The target is the putative catalytic core domain of a MazG NTP pyrophosphohydrolase from Clostridium bornimense: MDNKELVEVVDKAIEYCDKLEKAISNGAELFRSDKIADGSKLLLEILDAIQWVIDVAAGTKDLQTSKVDIEDVNEKLKLAIEAFENSDYNLLGDVLEYEVLEGTSNIKTSLQTVKKNK

The starting binder is a nanobody of 125 residues: QVQLQESGGGLVQPGGSLRLSCAASGLTVSRYNMGWFRQAPGKEREFVAMIGRSSLFTDYADSVKGRFTISRDNGKNTVYLQMDSLKPEDTAVYYCAAGENTYYATTNPSYYSSWGQGTQVTVSS

Modelled complex:
């Protein structure tokens, strides 16, 4: 992958993280508001979407000056999945807003530190 | 046997609208990054729009942003490109494409492994 492609991929992944952060916040509110059907549909989209940005972060990790902790992000996702499986929707809302959103923000921050010289 | 079949092209006046469809067989559109590309005579094929495996991720070329909308109907295994406010410079053959590479160059045609045969869009008075 040449430097122009690297810059494009990283910039798009950062943009995707912004969209993902909004979706996570919306999902948290849906679950806290007992709109479970809408929340569950959005959660499935979030889980699939977060994999996109994780893949970019993993593929660029050697270029990040502040490296993302992929295992920590995966643990945060596990917390959300467990809360959902237990039908603990208030907990799920909190985990989405404070854990999954933080993990997504950490990915974004690490991507912003990818060496883009030239 | 992956096949992508585009339809909905035609002749339209400037400012008009068209909706392109890409019906897939041999793959499930919700499991792939799906893209639209276009090629005008004498030009290289260029990125138009992409929808990821997650519908949360869509992307558009700057030249079409705000005018075109990509969408997907998983029940019909079909991807759409709604084209509004069409301009003469939108005249091209439009191609549907499918790719599995989730984190590289989703605007680069080299990363899409399956392609349709294209449908002509002509924007002229």
């Amino acid at each position: 992958m040449d430097n122009k492609e690297l810059v494009e991929v990283v910039d798009k992944a950062i943009e995707y993280c912004d969209k993902l952060e909004k979706a996570i916040s919306n999902g948290a509110e849906l679950f806290r508001s007992d709109k479970i059907a809408d929340g569950s549909k959005l959660l499935l989209e979030i889980l699939d979407a977060i994999q996109w940005v994780i893949d970019v972060a993993a593929g660029t990790k050697d270029l990040q000056t502040s490296k993302v902790d992929i295992e920590d992000v995966n643990e945060k996702l596990k917390l959300a999945i467990e809360a959902f499986e237990n039908s603990d929707y208030n907990l799920l809302g909190d985990v989405l807003e404070y854990e999954v959103l933080e993990g997504t923000s950490n990915i974004k921050t690490s991507l912003q530190t990818v060496k883009k010289n030239k | 046997q992956v096949q992508l079949q585009e339809s909905g092209g035609g002749l339209v006046q400037p400012g008009g609208s068209l909706r392109l469809s890409c019906a897939a067989s041999g793959l499930t559109v919700s499991r792939y990054n799906m893209g639209w590309f276009r090629q005008a005579p004498g030009k290289e094929r260029e990125f138009v729009a992409m929808i990821g495996r997650s519908s949360l991720f869509t992307d558009y070329a700057d030249s079409v942003k705000g005018r075109f909308t990509i969408s997907r109907d998983n029940g019909k295994n079909t991807v759409y490109l709604q084209m509004d406010s069409l301009k003469p410079e939108d005249t091209a053959v439009y191609y549907c494409a499918a790719g599995e590479n989730t984190y590289y160059a989703t605007t680069n045609p080299s990363y899409y492994s399956s392609w349709g045969q294209g449908t002509q869009v002509t924007v002229s008075s």

The site is almost entirely helical. Target residues Y16, A23, I46, A49, W52 and V56 offer a nonpolar surface, accompanied by the acids E45, D48 and D55 and the lysines K12 and K19. Near the target's N-terminus, M1 and V9 form a smaller nonpolar patch beside E5 and E8. Every structure and outcome here comes from a model's prediction, with nothing measured in an assay.

In the starting nanobody, CDR2 lays L56 against target A23, E45 and I46, and F57 against target Y16, A49 and W52. Binder S54 and S55 hydrogen-bond to target E45, and binder D59 forms a salt bridge with target K12. From CDR3, Y103 rests on target D55 and V56, while T107 and N108 hydrogen-bond to target E8 and E5, respectively. Numbering runs sequentially along each chain and follows no antibody scheme. Each mutant is compared with the baseline, the best design up to that point.

The first mutant combines F57Y in CDR2 with Y104D in CDR3, and it ranks lower than the starting design. Tyrosine keeps the phenylalanine's contacts with target Y16, A49 and W52 and adds a hydrogen bond to the A49 backbone. At binder position 104, a ring resting on target M1 gives way to an aspartate that only grazes M1 and V9. Burying a hydroxyl may cost more than its bond returns, or the new acid may suit this acidic site poorly, but the two effects cannot be separated. Neither replacement is kept.

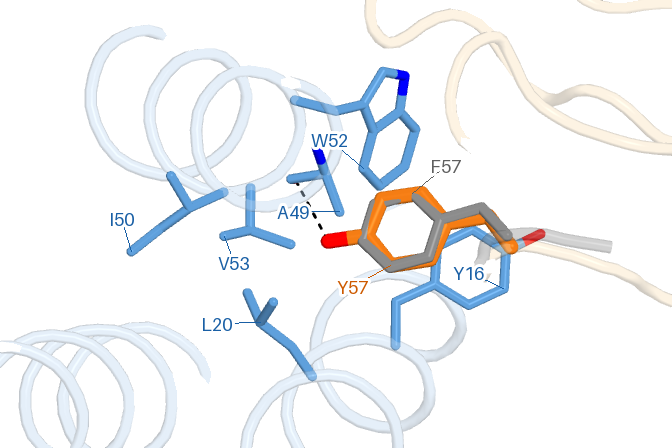
F57Y near target Y16, L20, A49 and W52, with the old side chain in gray, the new one in orange and target residues in blue. These views use one predicted model apiece and draw its polar contacts as dashes; the text follows the consensus of the predictions, so the two can differ.

With F57L alone, the nanobody is predicted to bind better. Leucine meets the same target residues as phenylalanine, Y16, A49 and W52, and the gains appear around it: binder R53 settles against target D48, binder S54 against target E45, and the backbone of binder T58 hydrogen-bonds to target Y16. Binder N33 loses touch with target W52. A smaller, more flexible hydrophobic side chain plausibly lets the whole of CDR2 sit closer. F57L enters the baseline.

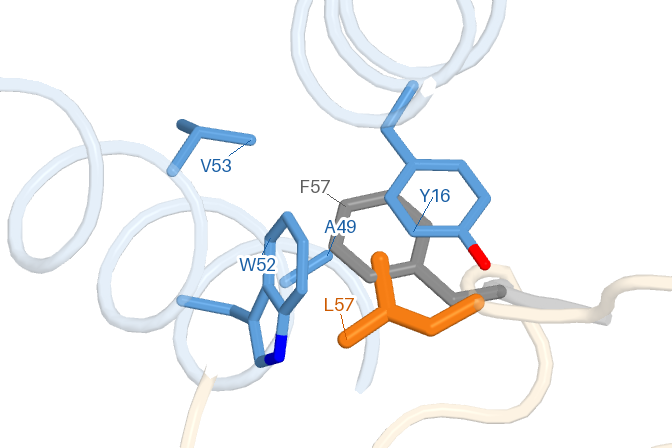
F57L among target Y16, A49, W52 and V53.

Y111F, in CDR3, makes predicted binding much weaker. The tyrosine only brushes target E5, yet without its hydroxyl the model cannot place the nanobody reliably. So faint a contact does not explain the loss. The hydroxyl may help hold the loop in shape, and Y111 stays.

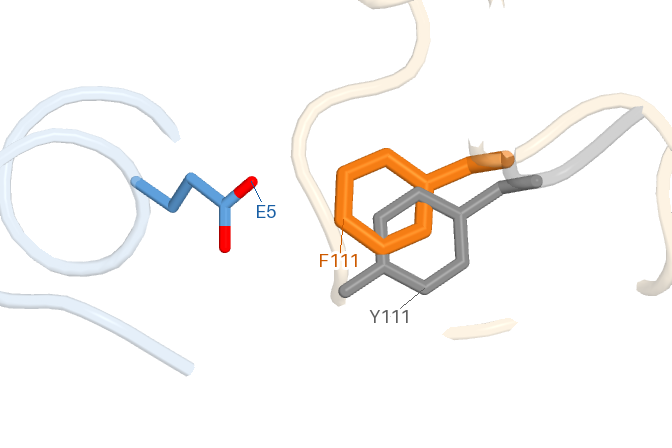
Y111F beside target E5.

The L57V mutant ranks far lower than the baseline. Valine still touches target Y16, A49 and W52, and binder Y103 even gains a contact with target V9, so the contacts alone do not account for the drop. Valine is shorter than leucine and branches next to the backbone, which may leave the space poorly filled or strain the loop. Leucine is retained.

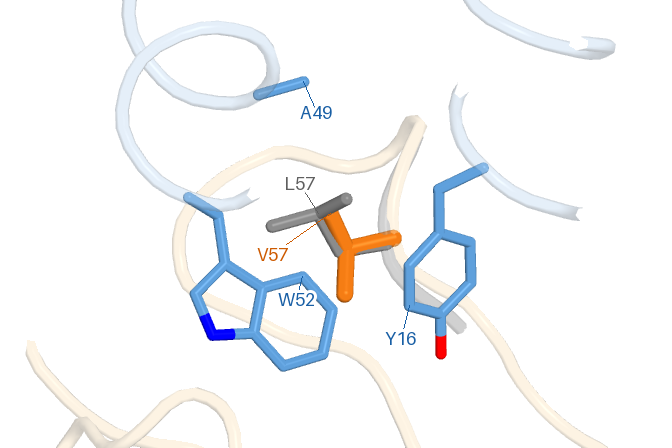
L57V with target Y16, A49 and W52.

A105P, in CDR3, increases predicted affinity. Alanine lies against target E5 alone, whereas proline also covers target M1 and V9, and binder Y103 now reaches M1 as well. The proline ring brings more nonpolar surface to the N-terminal patch and restricts the backbone, and either property could contribute. The baseline now carries F57L and A105P.

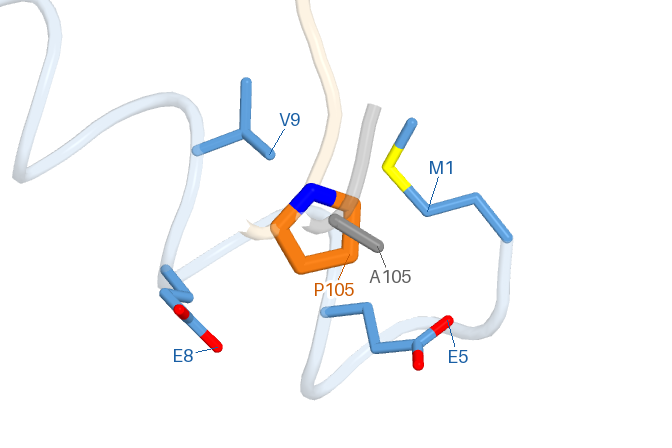
A105P next to target M1, E5, E8 and V9.

Together, the CDR2 replacements S55N and L56W are predicted to bind much worse. In the baseline, the S55 backbone hydrogen-bonds to target E45, and L56 nestles among target A23, E45, I46 and A49. The mutant has no dependable modelled position on the target. Tryptophan may be too large for the space that leucine occupies, though asparagine could also disturb the turn. Both are discarded.

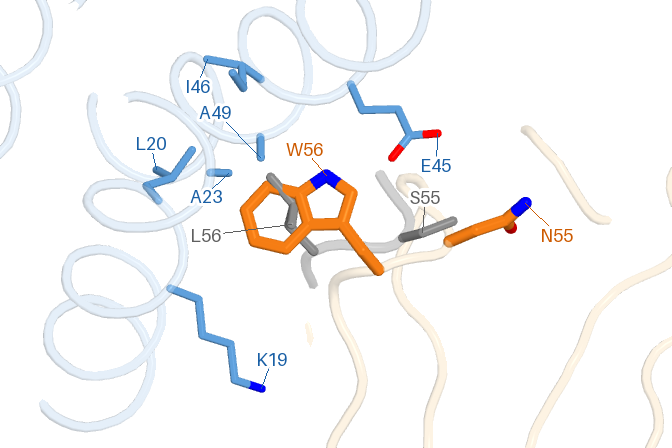
L56W and S55N near target K19, L20, A23, E45, I46 and A49.

Pairing V29F in CDR1 with the reversion P105A sharply decreases predicted affinity. Binder residue 29 makes no lasting contact with the target as either valine or phenylalanine. At 105, the proline's packing against target M1, E5 and V9 fades to glancing contacts with E5, E8 and V9. That agrees with the earlier gain from proline, but a bulky residue at 29 could add a cost within the nanobody itself. The baseline keeps V29 and P105.

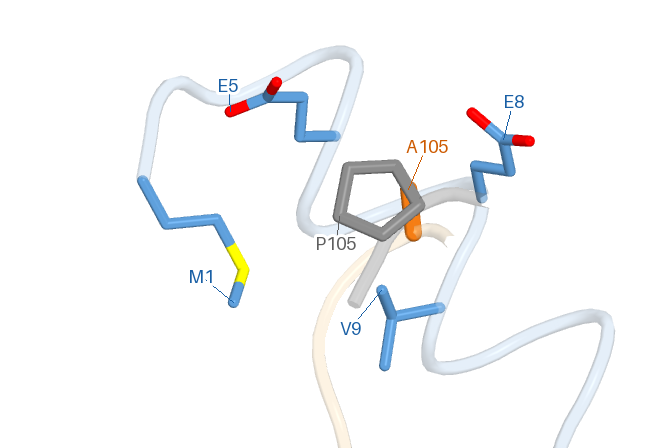
P105A beside target M1, E5, E8 and V9.

A mutant carrying S55V and D59W, both in CDR2, ranks far lower. Valine preserves the backbone hydrogen bond to target E45 and adds packing there. Tryptophan spreads over target E8, V9 and K12 but gives up the salt bridge to K12. Elsewhere, binder P105 gains a contact with target W52, while binder T58 loses its bond to target K19 and binder Y103 leaves target M1 and W52. The added surface may fail to repay the lost charge pair and the shifted contacts, although neither replacement is tested alone. Neither is carried forward.

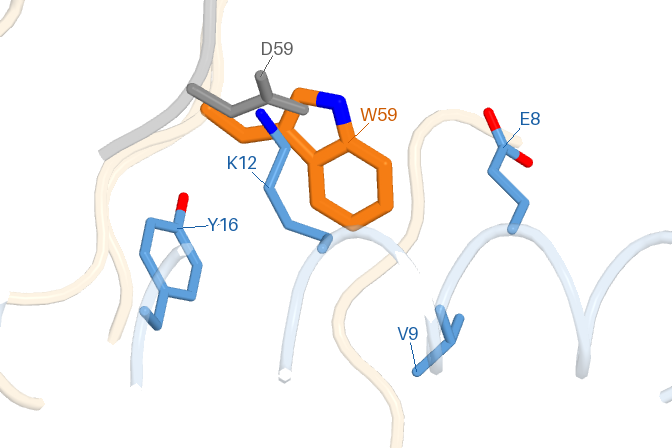
D59W with target E8, V9, K12 and Y16.

With L57W, predicted binding is much weaker. The indole keeps target Y16 and A49, reaches L20 and hydrogen-bonds to the A49 backbone, but it loses the leucine's contact with target W52. Binder T58 also loses its bonds to target Y16 and K19, and binder S54 no longer lies against target E45. Some of these are the contacts that arrived with leucine, which suggests that a large ring pushes CDR2 out of its closer fit. L57 remains in the baseline.

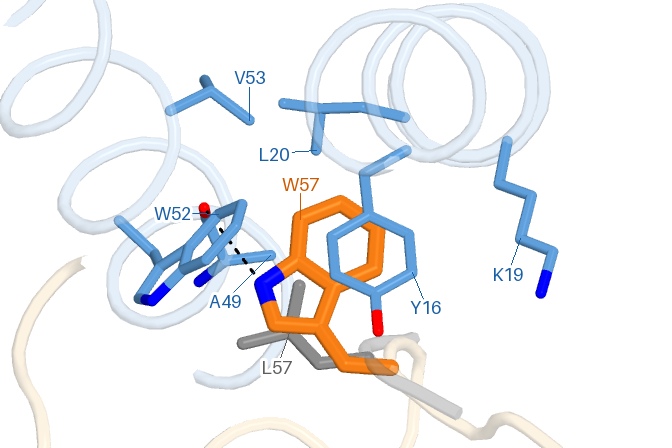
L57W among target Y16, K19, L20, A49, W52 and V53.

Y104S leaves predicted affinity essentially unchanged. This CDR3 tyrosine only skims target V9 and W52 in the baseline, and serine has similarly light contact with those residues and M1. The ring therefore seems dispensable here, although that does not show whether the earlier aspartate is harmless. The replacement is not adopted.

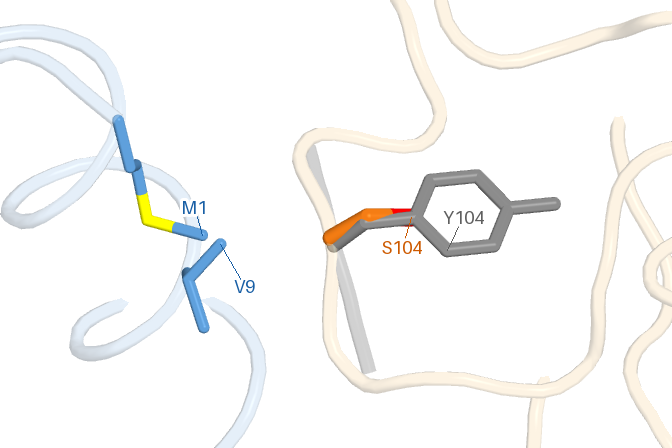
Y104S near target M1 and V9.

The CDR2 mutant S54Y is predicted to bind far worse. Serine fits closely against target E45, D48 and A49, with hydrogen bonds to both the side chain and the backbone of E45. With tyrosine, no trustworthy complex emerges. Its hydroxyl sits much farther from the backbone, so it probably cannot make the same bonds, and its ring may crowd the helix. S54 stays.

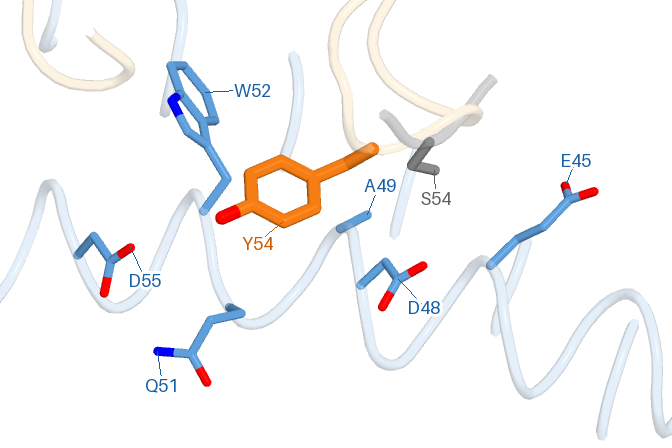
S54Y with target E45, D48, A49, Q51, W52 and D55.

R31S, in CDR1, ranks about level with the baseline. Neither arginine nor serine holds a consistent contact with the target. The positive charge appears to contribute little from this position, despite the many acids at the site. The baseline is unchanged.

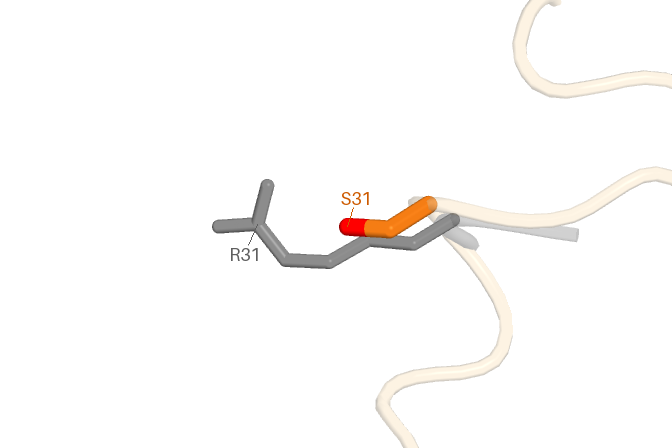
R31S, with no target residue close enough to be drawn.

After the CDR2 replacement T58M, predicted binding is about the same. Threonine hydrogen-bonds to target K19 and, through its backbone, to target Y16, whereas methionine makes only passing contact with them. These bonds may be worth little in competition with water, or methionine may compensate in a way the contacts do not show. Their loss alone is thus unlikely to explain the large drops in earlier mutants. T58 is kept.

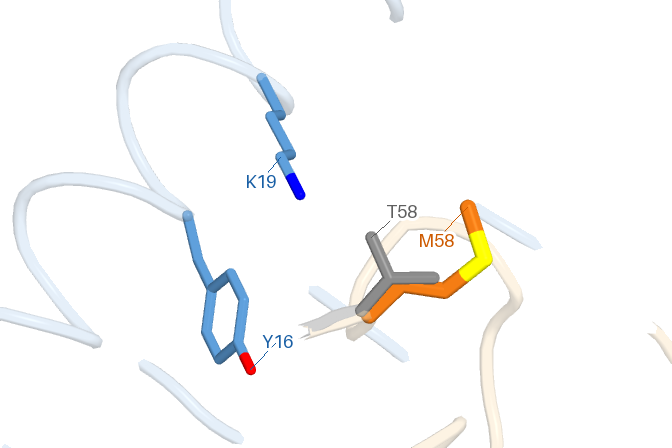
T58M beside target Y16 and K19.

P105R brings a steep decrease in predicted affinity. Proline sits against target M1, E5 and V9, and with arginine the model finds no convincing binding arrangement. Target E5 and E8 might look like partners for a positive charge, but the result suggests that this position favors a compact side chain and a constrained backbone. Proline remains.

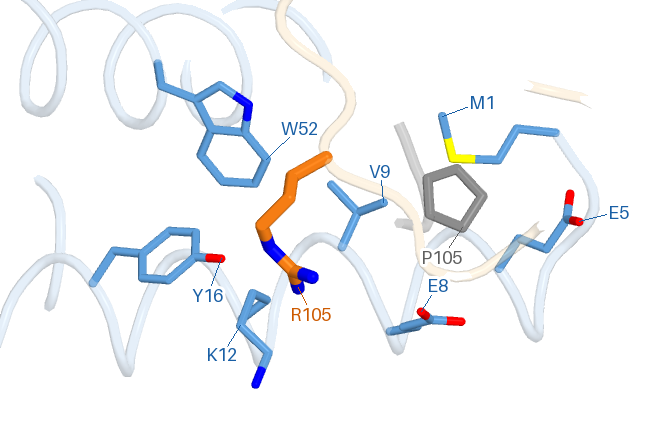
P105R laid onto the earlier design's pose, with target M1, E5, E8, V9, K12, Y16 and W52.

Combining S54G with D59Y gives a mutant that ranks far lower. Glycine removes the serine side chain that bonds to target E45, and tyrosine removes the charge that pairs with target K12. The resulting complex is too uncertain for new contacts to be read. Either loss could be responsible, as could the extra flexibility of glycine in CDR2. Both replacements are dropped.

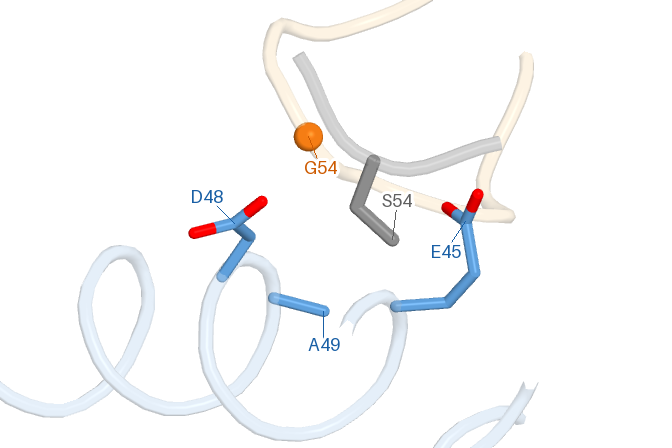
S54G laid onto the earlier design's pose, with target E45, D48 and A49.

With N33L in CDR1 and G52L in CDR2, predicted binding is stronger. Binder G52 has no stable contact with the target, while leucine at that position lies against the indole of target W52. Binder residue 33 has no persistent target contact before or after. The gain comes despite the loss of binder S54's packing against target E45 and binder T58's bond to target K19. New nonpolar cover for the tryptophan is a plausible cause, but L33 may help by supporting the loops, so the credit belongs to the pair. Both join the baseline.

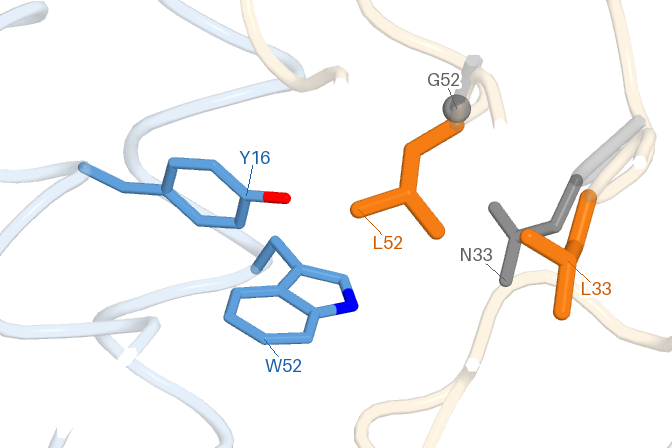
G52L and N33L near target Y16 and W52.

The best design carries N33L, G52L, F57L and A105P. It ranks far higher than the starting nanobody, and its interface is modelled with confidence.

Its sequence is: QVQLQESGGGLVQPGGSLRLSCAASGLTVSRYLMGWFRQAPGKEREFVAMILRSSLLTDYADSVKGRFTISRDNGKNTVYLQMDSLKPEDTAVYYCAAGENTYYPTTNPSYYSSWGQGTQVTVSS

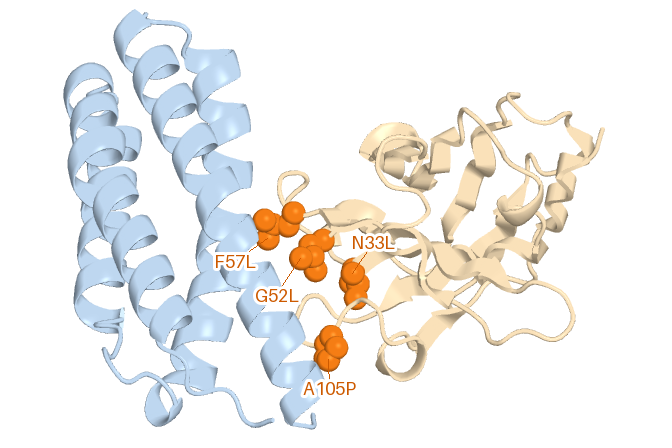
The final complex, with the target in pale blue, the binder in pale orange and the side chains that differ from the start as orange spheres.

The predictions favor a binder that covers the target's nonpolar helical surface with medium-sized aliphatic side chains from CDR2. Binder L57 lies on target Y16, A49 and W52, and binder L56 on target A23, E45, I46 and A49. Binder L52, introduced together with L33, adds cover for target W52. The evidence is clearest at position 57, where leucine ranks above phenylalanine and far above valine or tryptophan. In CDR3, the predictions favor proline at 105 over alanine or arginine for the patch at target M1, E5 and V9.

Around this core, they favor keeping a small hydrogen-bonding residue at binder position 54 for target E45 and an acid at binder position 59 for target K12, though the evidence for the acid comes only from paired replacements. The final model also pairs binder R53 with target D48, rests binder Y103 on target M1, W52, D55 and V56, and hydrogen-bonds binder T102, T107 and N108 to target W52, E8 and E5, respectively. No mutant tests those binder residues.

Binder positions 31, 58 and 104 each tolerate the single replacement tried there. The changes to avoid, according to the predictions, are a large ring at 54 or 57, valine at 57, arginine at 105 and removal of the Y111 hydroxyl. Aromatic residues at 56 and 59 also deserve caution, since every mutant containing one is predicted to bind much worse.